The target is a DUF1963 domain-containing protein from Vibrio.

Target sequence: MNKLVNLVNKRMNMSIVHKVTSNESSEYTGVMFGGVLPDSMGKFHNPAGDELLLIASIDGDKINETLSKELFPKGRVFSILSTYSDNDYFLDDISFFGGEDELDYIKSGFTKVIASNSDEFSLSNGINAEVNSVDLPEDAFPAFSFISDNIPNGLIGFEKLLDEYYFVAQFYSNDIPVKNGEAFYLSDANGYLFIKRDISNSSDAGLFFVQSA

Starting minibinder sequence: RRRRPSRERRKFKREAYKEYQKKVRKLRKAYLKKIQELLEQFLEPYNKAEEEGDDKKMKKYEDELLDLVDKAREKYNKQKDIYTEEYFDIINQ

Computed backbone of the complex, before any changes:
């Protein structure tokens, strides 16, 4: 292929991302959807008193190895917990479209990101994921779950977050597996995960919120 | 006391976000089309320079193309920033 095409593709190929898909038969590669936190961690509740649902966990060391990059802090597993209800109105409690009142509401405990030491952490009864490198296609946003340090094309309001956090992952509802009717359902919304730059409290290791597409 | 924004206000924000996304997707398509047009413009003269062994012309075309690609990206980012500001103006009313 012509050198010009390679030069332009290289200049344009800034959005290489790592697609996250479920694979029921695969071994654990560092991402699990759902599952049960160890009993020793207890349970987490939002300010309304509802129990938070474990959406996903990410083993930072395993994912960093796959990326050949230190995107996640070493030695940590990140558990993403969220408000969830079968009655479908929970998205209002975890939506952030750039408003400070929305952000404060979410940070009061409607979602939670917890860092655990990877050598002391175990999960069970979740669905393992595969993590594969893909080019970002023209219409991919907001079309799939992925891990990347690049800000997704449709994510809005993120600039004020960058002092305290950095972006690591997008979750799209259609890529999240359903198991026996037990699913984290985002409807047509995307979930976005940020990690705190300086984690001094392991129970406050990041930020998770949704935006409707 | 637990107070949520009204259903109408949340619907308003969701609709504003959908319109913003529509604008950004259209803008992105135009940007990628411009990149393709630039490639098509430079490909034949570059191949001719290569056949003639003219390394100076090849380098000149490379630099000109990448400069135009950078300019197209800057224009895309600037317009996207404008749409983003317009969106925040709408939802913060």
């Amino acid at each position: 292929m012509n050198k010009l095409v390679n030069l332009v593709n290289k200049r344009m190929n800034m959005s290489i991302v790592h697609k996250v898909t479920s694979n029921e038969s695969s071994e654990y590669t560092g991402v699990m959807f759902g599952g049960v936190l160890p009993d020793s961690m207890g349970k987490f509740h939002n300010p309304a008193g509802d129990e938070l649902l474990l959406i996903a966990s990410i083993d930072g060391d395993k994912i960093n190895e796959t990326l050949s990059k230190e995107l996640f802090p070493k030695g940590r597993v990140f558990s993403i917990l969220s408000t969830y209800s079968d009655n479908d109105y929970f998205l209002d409690d975890i939506s952030f479209f750039g408003g400070e009142d929305e952000l404060d509401y979410i940070k009061s405990g409607f979602t939670k990101v917890i860092a655990s030491n990877s050598d002391e952490f175990s999960l069970s009864n979740g669905i393992n994921a595969e993590v594969n490198s893909v080019d970002l296609p023209e219409d991919a946003f907001p079309a799939f779950s992925f891990i990347s340090d690049n800000i997704p094309n449709g994510l809005i309001g993120f600039e004020k977050l960058l002092d305290e956090y950095y972006f690591v992952a997008q979750f799209y509802s259609n890529d999240i597996p359903v198991k026996n009717g037990e699913a984290f359902y985002l409807s047509d919304a995307n979930g976005y995960l940020f990690i705190k730059r300086d984690i001094s409290n392991s129970s406050d290791a990041g930020l998770f919120f949704v935006q409707s597409a | 006391r637990r107070r949520r924004p009204s259903r109408e206000r949340r619907k308003f924000k969701r609709e504003a976000y959908k319109e913003y996304q529509k604008k950004v997707r259209k803008l992105r398509k135009a940007y990628l089309k411009k990149i393709q047009e630039l490639l098509e413009q430079f490909l034949e003269p570059y191949n001719k320079a290569e056949e003639e062994g003219d390394d100076k012309k090849m380098k000149k075309y490379e630099d000109e193309l990448l400069d135009l690609v950078d300019k197209a990206r800057e224009k895309y980012n600037k317009q996207k920033d404008i749409y983003t500001e317009e969106y925040f103006d709408i939802i913060n009313q």

Every structure and every effect on binding described here comes from computation rather than measurement.

## Round 1: Position 88

What does F88Y, late in the binder's second helix, do?

Predicted binding is about the same, so the starting design remains the parent, the best design so far and the base for the next change. The phenylalanine rests against target G98, I156 and G157. Tyrosine gives up I156 but hydrogen bonds to the G157 backbone, apparently an even trade.

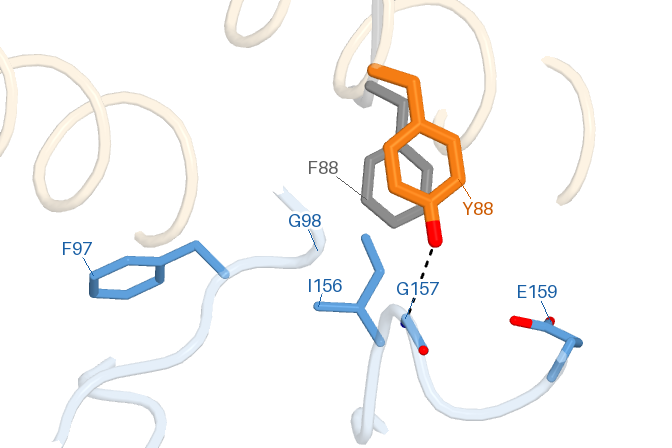
F88Y is shown with the old side chain gray, the new one orange, and target residues including G98, I156 and G157 blue. Here and below, any dashes link polar atoms that lie close in one sampled model; the text goes by what most predictions agree on, which may be fewer bonds.

## Round 2: Position 62

How does E62L, in the second helix, fare?

Predicted affinity falls, and the parent stays. The glutamate forms a salt bridge with target K3 and touches L4 and L7, whereas leucine keeps only L7. Binder N47 also loses its hydrogen bond to target N2. Extra hydrophobicity seems a poor substitute for the charge pair.

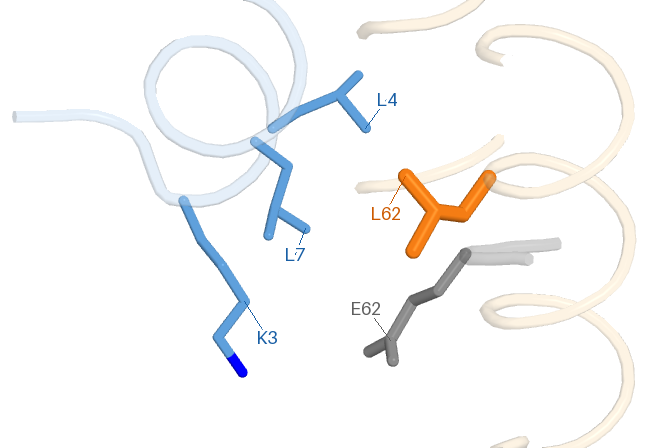
E62L is shown with target K3, L4 and L7.

## Round 3: Positions 14 and 20

What follows from R14N+Y20L, both in the first helix?

The pair brings a predicted loss and is dropped. In the parent, R14 pairs with target D92 and lies against F97 and S212, while binder Y20 meets target I156. Shorter side chains may not reach these partners, but the variant cannot be placed reliably, and neither change is tested alone.

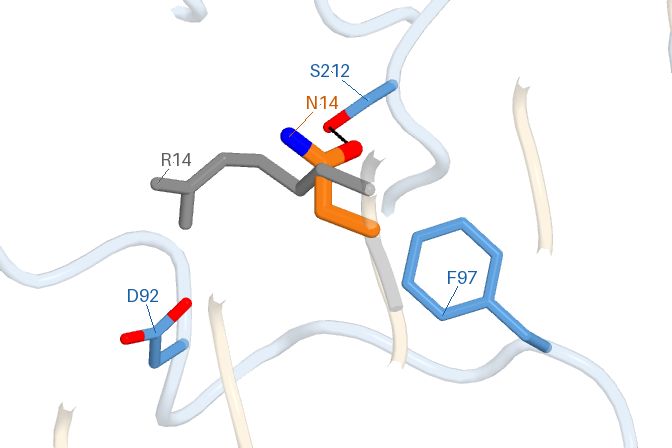
R14N is shown with target D92, F97 and S212.

## Round 4: Positions 14, 32 and 42

How does the design respond to R14T+L32Y+F42L, along the first helix?

Predicted binding is far weaker, so the parent stands. Threonine cannot reproduce the arginine's salt bridge to target D92. Binder L32 normally touches target E138, and binder F42 only grazes target L4. The new arrangement is uncertain, though the removal of R14, shared with round 3, is a plausible contributor.

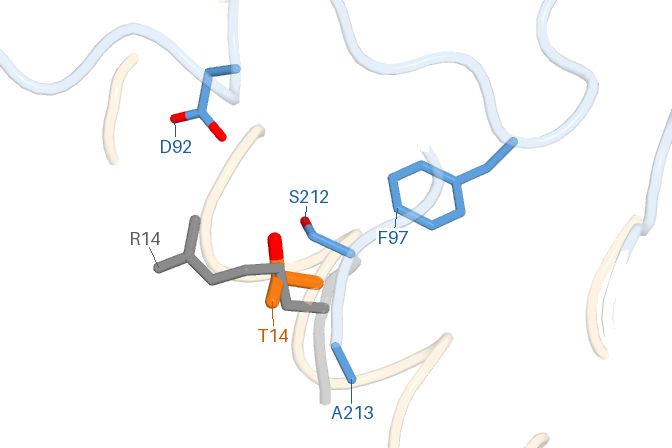
R14T is shown with target D92, F97, S212 and A213.

## Round 5: Positions 62, 66 and 88

What happens with E62P+L66R+F88V, all in the second helix?

The variant is far inferior by the score and is discarded. Without a dependable model of the complex, the reasons are inferred. Proline removes the salt bridge to target K3 and may distort the helix. Arginine brings positive charge to where leucine met target L7, V8 and the positive R11, and valine offers less surface to target G98 and I156.

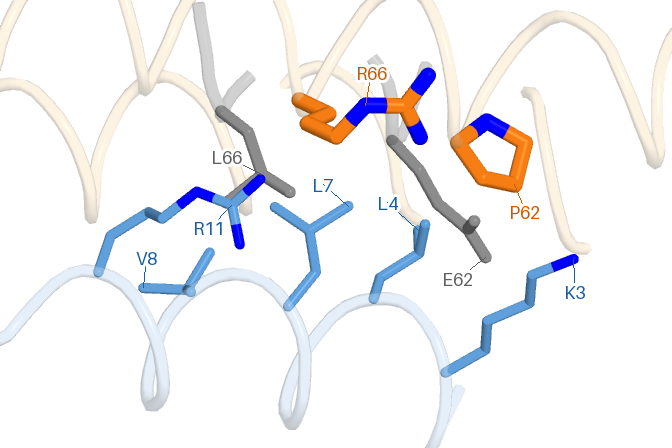
E62P+L66R is shown with target K3, L4, L7, V8 and R11.

## Round 6: Positions 4 and 91

What is the effect of R4L+I91P, in the opening loop and at the end of the second helix?

The design is predicted to bind more weakly and is not kept. Leucine cannot replace the salt bridge from binder R4 to target D93. Binder I91 only brushes target F97, but proline could fray the helix. The variant's placement is too uncertain to separate these explanations.

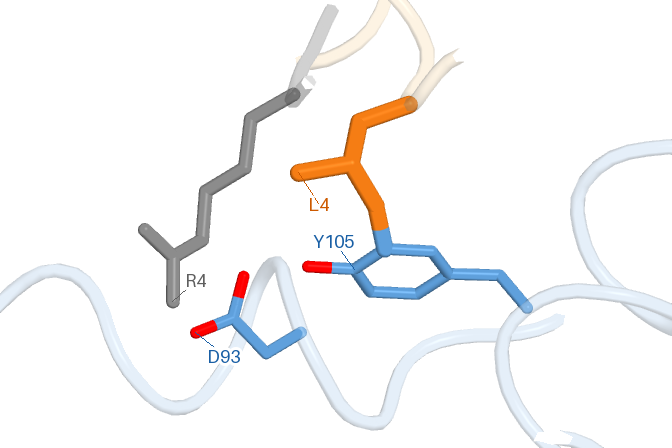
R4L is shown with target D93 and Y105.

## Round 7: Position 20

How does Y20W, in the first helix, compare with the parent?

Predicted affinity rises, and this becomes the new parent. Tyrosine touches target I156, while tryptophan covers G154 as well. Binder K13 also gains contact with target F97, although hydrogen bonds from binder Y17 to target Q211 and binder Q21 to target G154 disappear. The broader ring probably fits this target loop well enough to outweigh them.

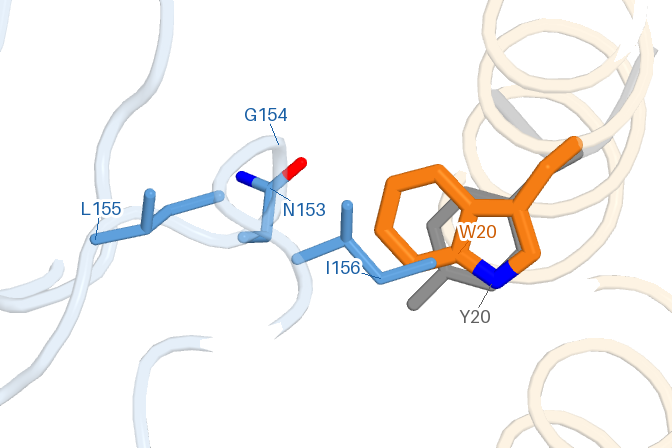
Y20W is shown with target N153, G154, L155 and I156.

## Round 8: Position 13

What does K13Y do in the first helix?

Predicted binding holds level, and the change is set aside. Lysine forms salt bridges with target D101 and E102 and touches F97. Tyrosine lies against the same residues, adds G99 and hydrogen bonds to D101, which seems to compensate for the lost charge pairing.

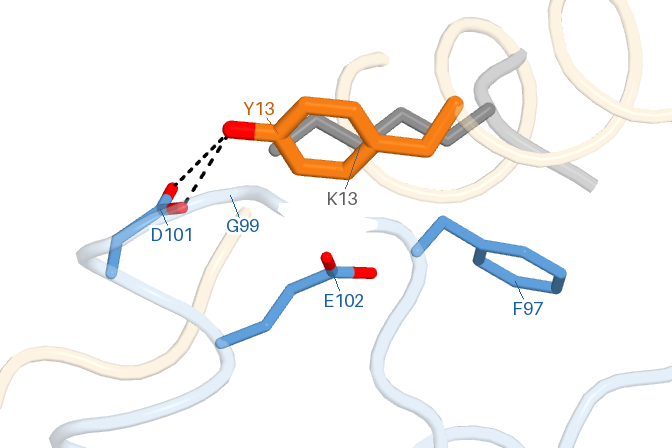
K13Y is shown with target F97, G99, D101 and E102.

## Round 9: Positions 10 and 88

What comes of R10Y+F88L, one change in each helix?

The variant ties with the parent by the score and is not adopted. Binder Y10 gives up arginine's salt bridge to target D93, but hydrogen bonds to the D92 backbone and spreads over S95, F97 and E102. Binder L88 loses the ring's hold on target G98 and I156. A gain at one site may mask a loss at the other.

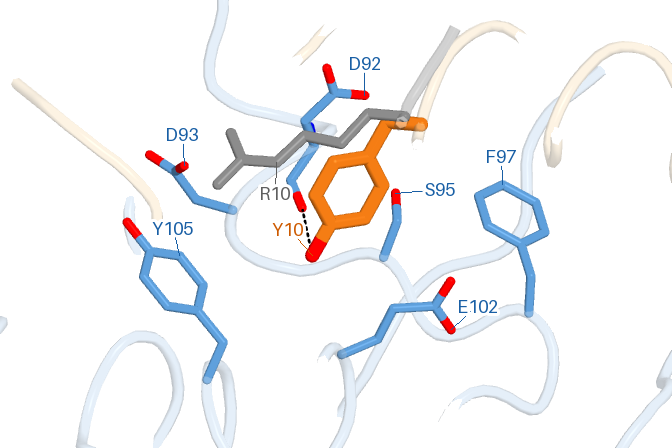
R10Y is shown with target D92, D93, S95, F97 and E102.

## Round 10: Positions 42, 76 and 87

How does F42E+Y76F+Y87E, spanning both helices, turn out?

It brings a large predicted loss, and the parent stays. Binder F42 and Y76 only skim the target, whereas Y87 hydrogen bonds to the backbone of target F97 and leans on I156. Swapping rings for glutamates may cost those contacts or unsettle the binder's own fold, but no reliable structure settles the matter.

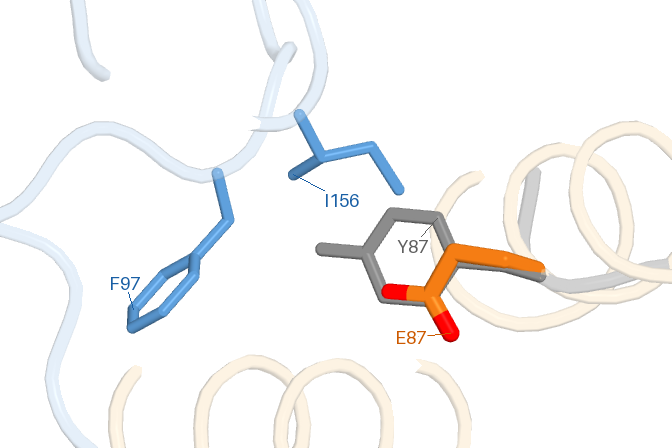
Y87E is laid onto the parent's pose beside target F97 and I156.

## Round 11: Positions 2 and 13

What about R2Y+K13Y, in the opening loop and first helix?

The pair is predicted to bind more tightly and is carried forward. Binder position 2 shifts from target D104 to S108, while binder Y13 repeats its contacts from round 8. Because K13Y alone is neutral on the same parent, R2Y appears to make the difference, either by itself or in cooperation with Y13.

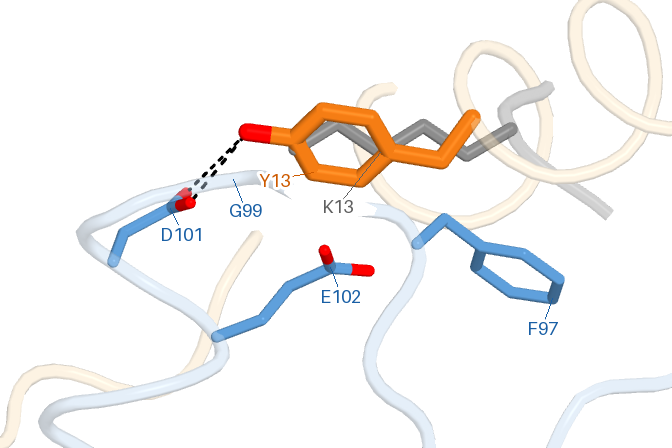
K13Y is shown beside target F97, G99, D101 and E102.

## Round 12: Position 25

What is the effect of R25A, in the first helix?

Predicted affinity hardly moves, and the parent keeps R25. Neither side chain engages the target consistently in this comparison, which probably explains the tolerance. Binder W20 picks up target L155 without evident benefit.

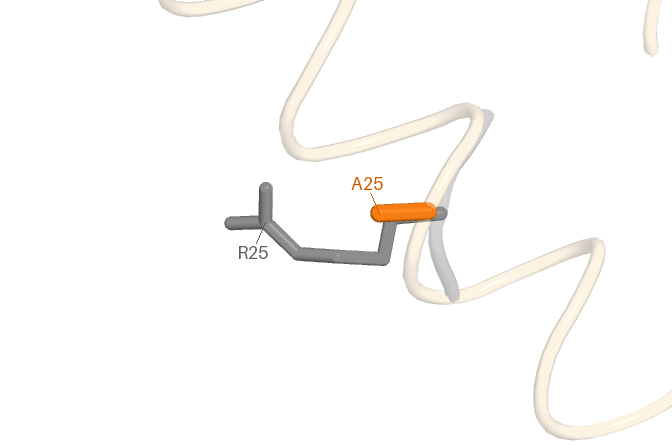
R25A is shown with no target residue close enough to draw.

## Round 13: Position 87

How does Y87W, late in the second helix, fare?

It is level by the score, so Y87 stays. Tryptophan keeps target I156 and adds G98 and G157, but forfeits the hydrogen bond to the F97 backbone. Neighboring binder F88 also loses target I156, so the larger ring seems mainly to redistribute contact.

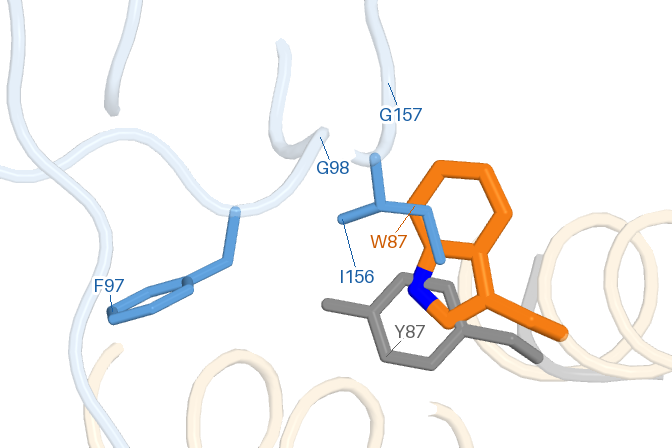
Y87W is shown with target F97, G98, I156 and G157.

## Round 14: Position 65

What does L65K do in the second helix?

Predicted binding is weaker, and the change is dropped. Leucine nestles against target L4 and V8, while lysine merely grazes M12. Binder I35, E62 and L66 also lose contacts along that target helix. A charged side chain probably suits this hydrophobic patch poorly and disturbs the packing around it.

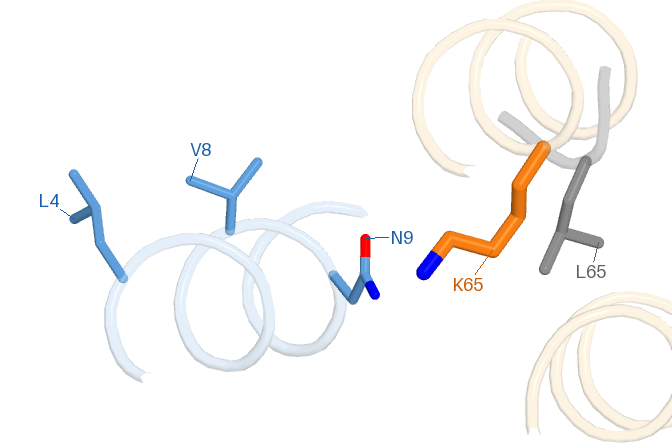
L65K is shown with target L4, V8 and N9.

## Round 15: Positions 46 and 88

What follows from Y46L+F88Y, one in each helix?

Predicted affinity is essentially unchanged, and neither change is kept. Binder L46 retains target L4 but loses K3, and binder N47 loses its hydrogen bond to target N2. Binder Y88 leaves target G98 but hydrogen bonds to E159 and the G157 backbone. These effects may cancel, or each may be small.

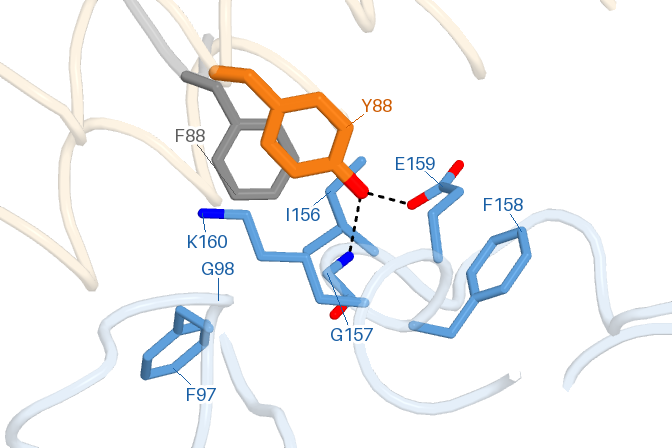
F88Y is shown with target G98, I156, G157 and E159.

## Round 16: Positions 10, 17 and 28

How does R10Y+Y17L+R28H, along the first helix, compare?

It is superior by the score and becomes the parent. Binder Y10 trades a salt bridge with target D92 for packing across D92, F97 and E102. Binder L17 keeps target F97, Q211, S212 and A213, but loses I156 and the hydrogen bond to G154. Binder H28 hydrogen bonds to the backbone of target E138, replacing arginine's contacts with D139 and N153.

Wider coverage of target F97 may help, but no single change can take the credit.

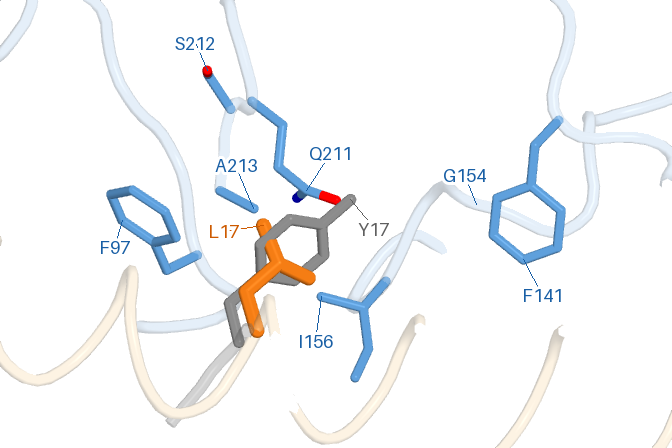
Y17L is shown with target F97, G154, I156, Q211, S212 and A213.

## Round 17: Position 91

What happens with I91V, at the end of the second helix?

There is no clear predicted gain or loss, and the parent stands. Isoleucine scarcely reaches target F97, and the shorter valine makes no lasting contact, so there seems to be little to lose.

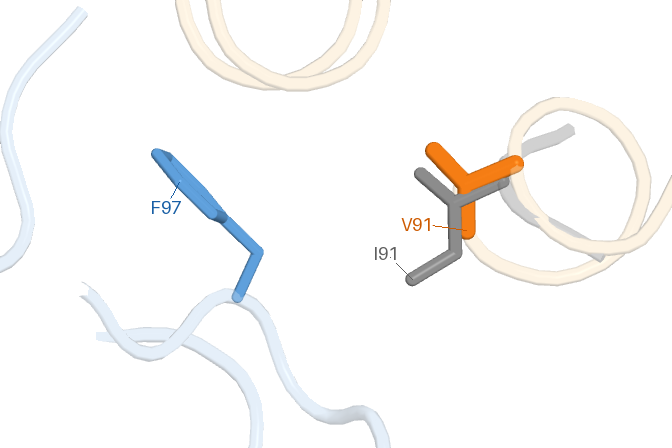
I91V is shown with target F97.

## Round 18: Position 3

What does R3K do in the opening loop?

Predicted binding is much the same, so R3 stays. Both side chains are positive and only brush target D101 and Y105. Salt bridges from binder R7 to target D92 and binder R25 to target D139 disappear at no apparent cost.

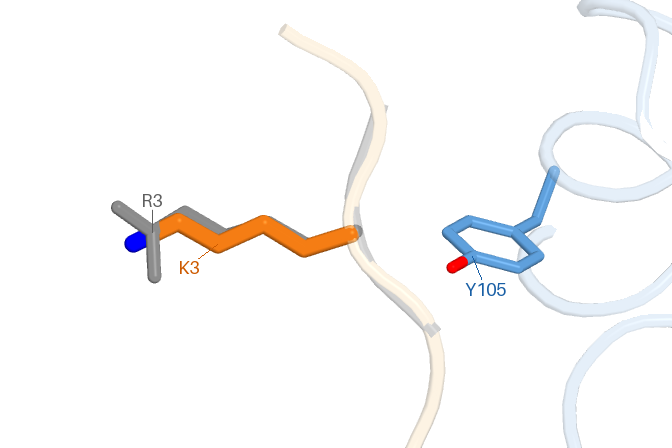
R3K is shown with target Y105.

## What the predictions favor

The best design overall comes from round 16. It carries R2Y+R10Y+K13Y+Y17L+Y20W+R28H, has a confidently modelled interface, and is predicted to bind far more tightly than the starting design.

Final sequence: RYRRPSRERYKFYREALKEWQKKVRKLHKAYLKKIQELLEQFLEPYNKAEEEGDDKKMKKYEDELLDLVDKAREKYNKQKDIYTEEYFDIINQ

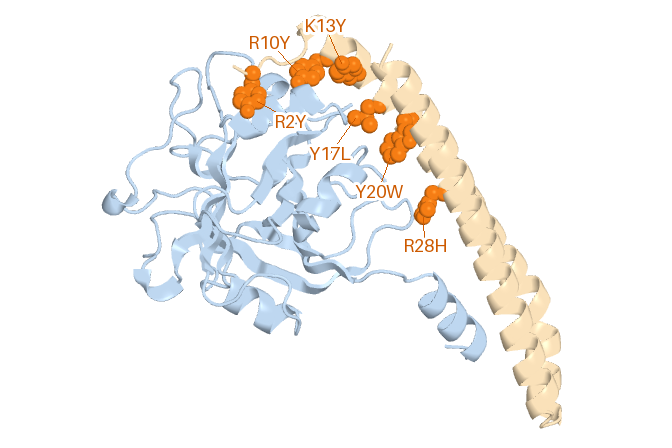
The whole final complex is shown with the target pale blue, the binder pale orange, and side chains that differ from the start as orange spheres.

Around target F97 and the loop from G154 to I156, the predictions favor broad aromatic and hydrophobic surfaces, supplied by binder Y10, Y13, L17, W20, Y87 and F88. Tryptophan at position 20 has the clearest individual support. Tyrosine at binder position 2 is also favored alongside Y13, and lies against target D104, Y105 and S108.

Along the target's first helix, the models favor nonpolar side chains at binder positions 35, 39, 65, 66 and 69, with the most direct evidence for L65. They also favor complementary charges: binder E62 opposite target K3 and, less certainly, binder R4 and R14 opposite target D93 and D92.

The predictions argue against lysine at binder position 65 and leucine at 62. Removing R4 or R14, putting proline in the second helix, placing arginine at 66, and replacing F42 and Y87 with glutamate also look unfavorable, though these are tested only in combinations. Conservative swaps at binder positions 3 and 91, alanine at 25, and other aromatic rings at 87 or 88 make little predicted difference.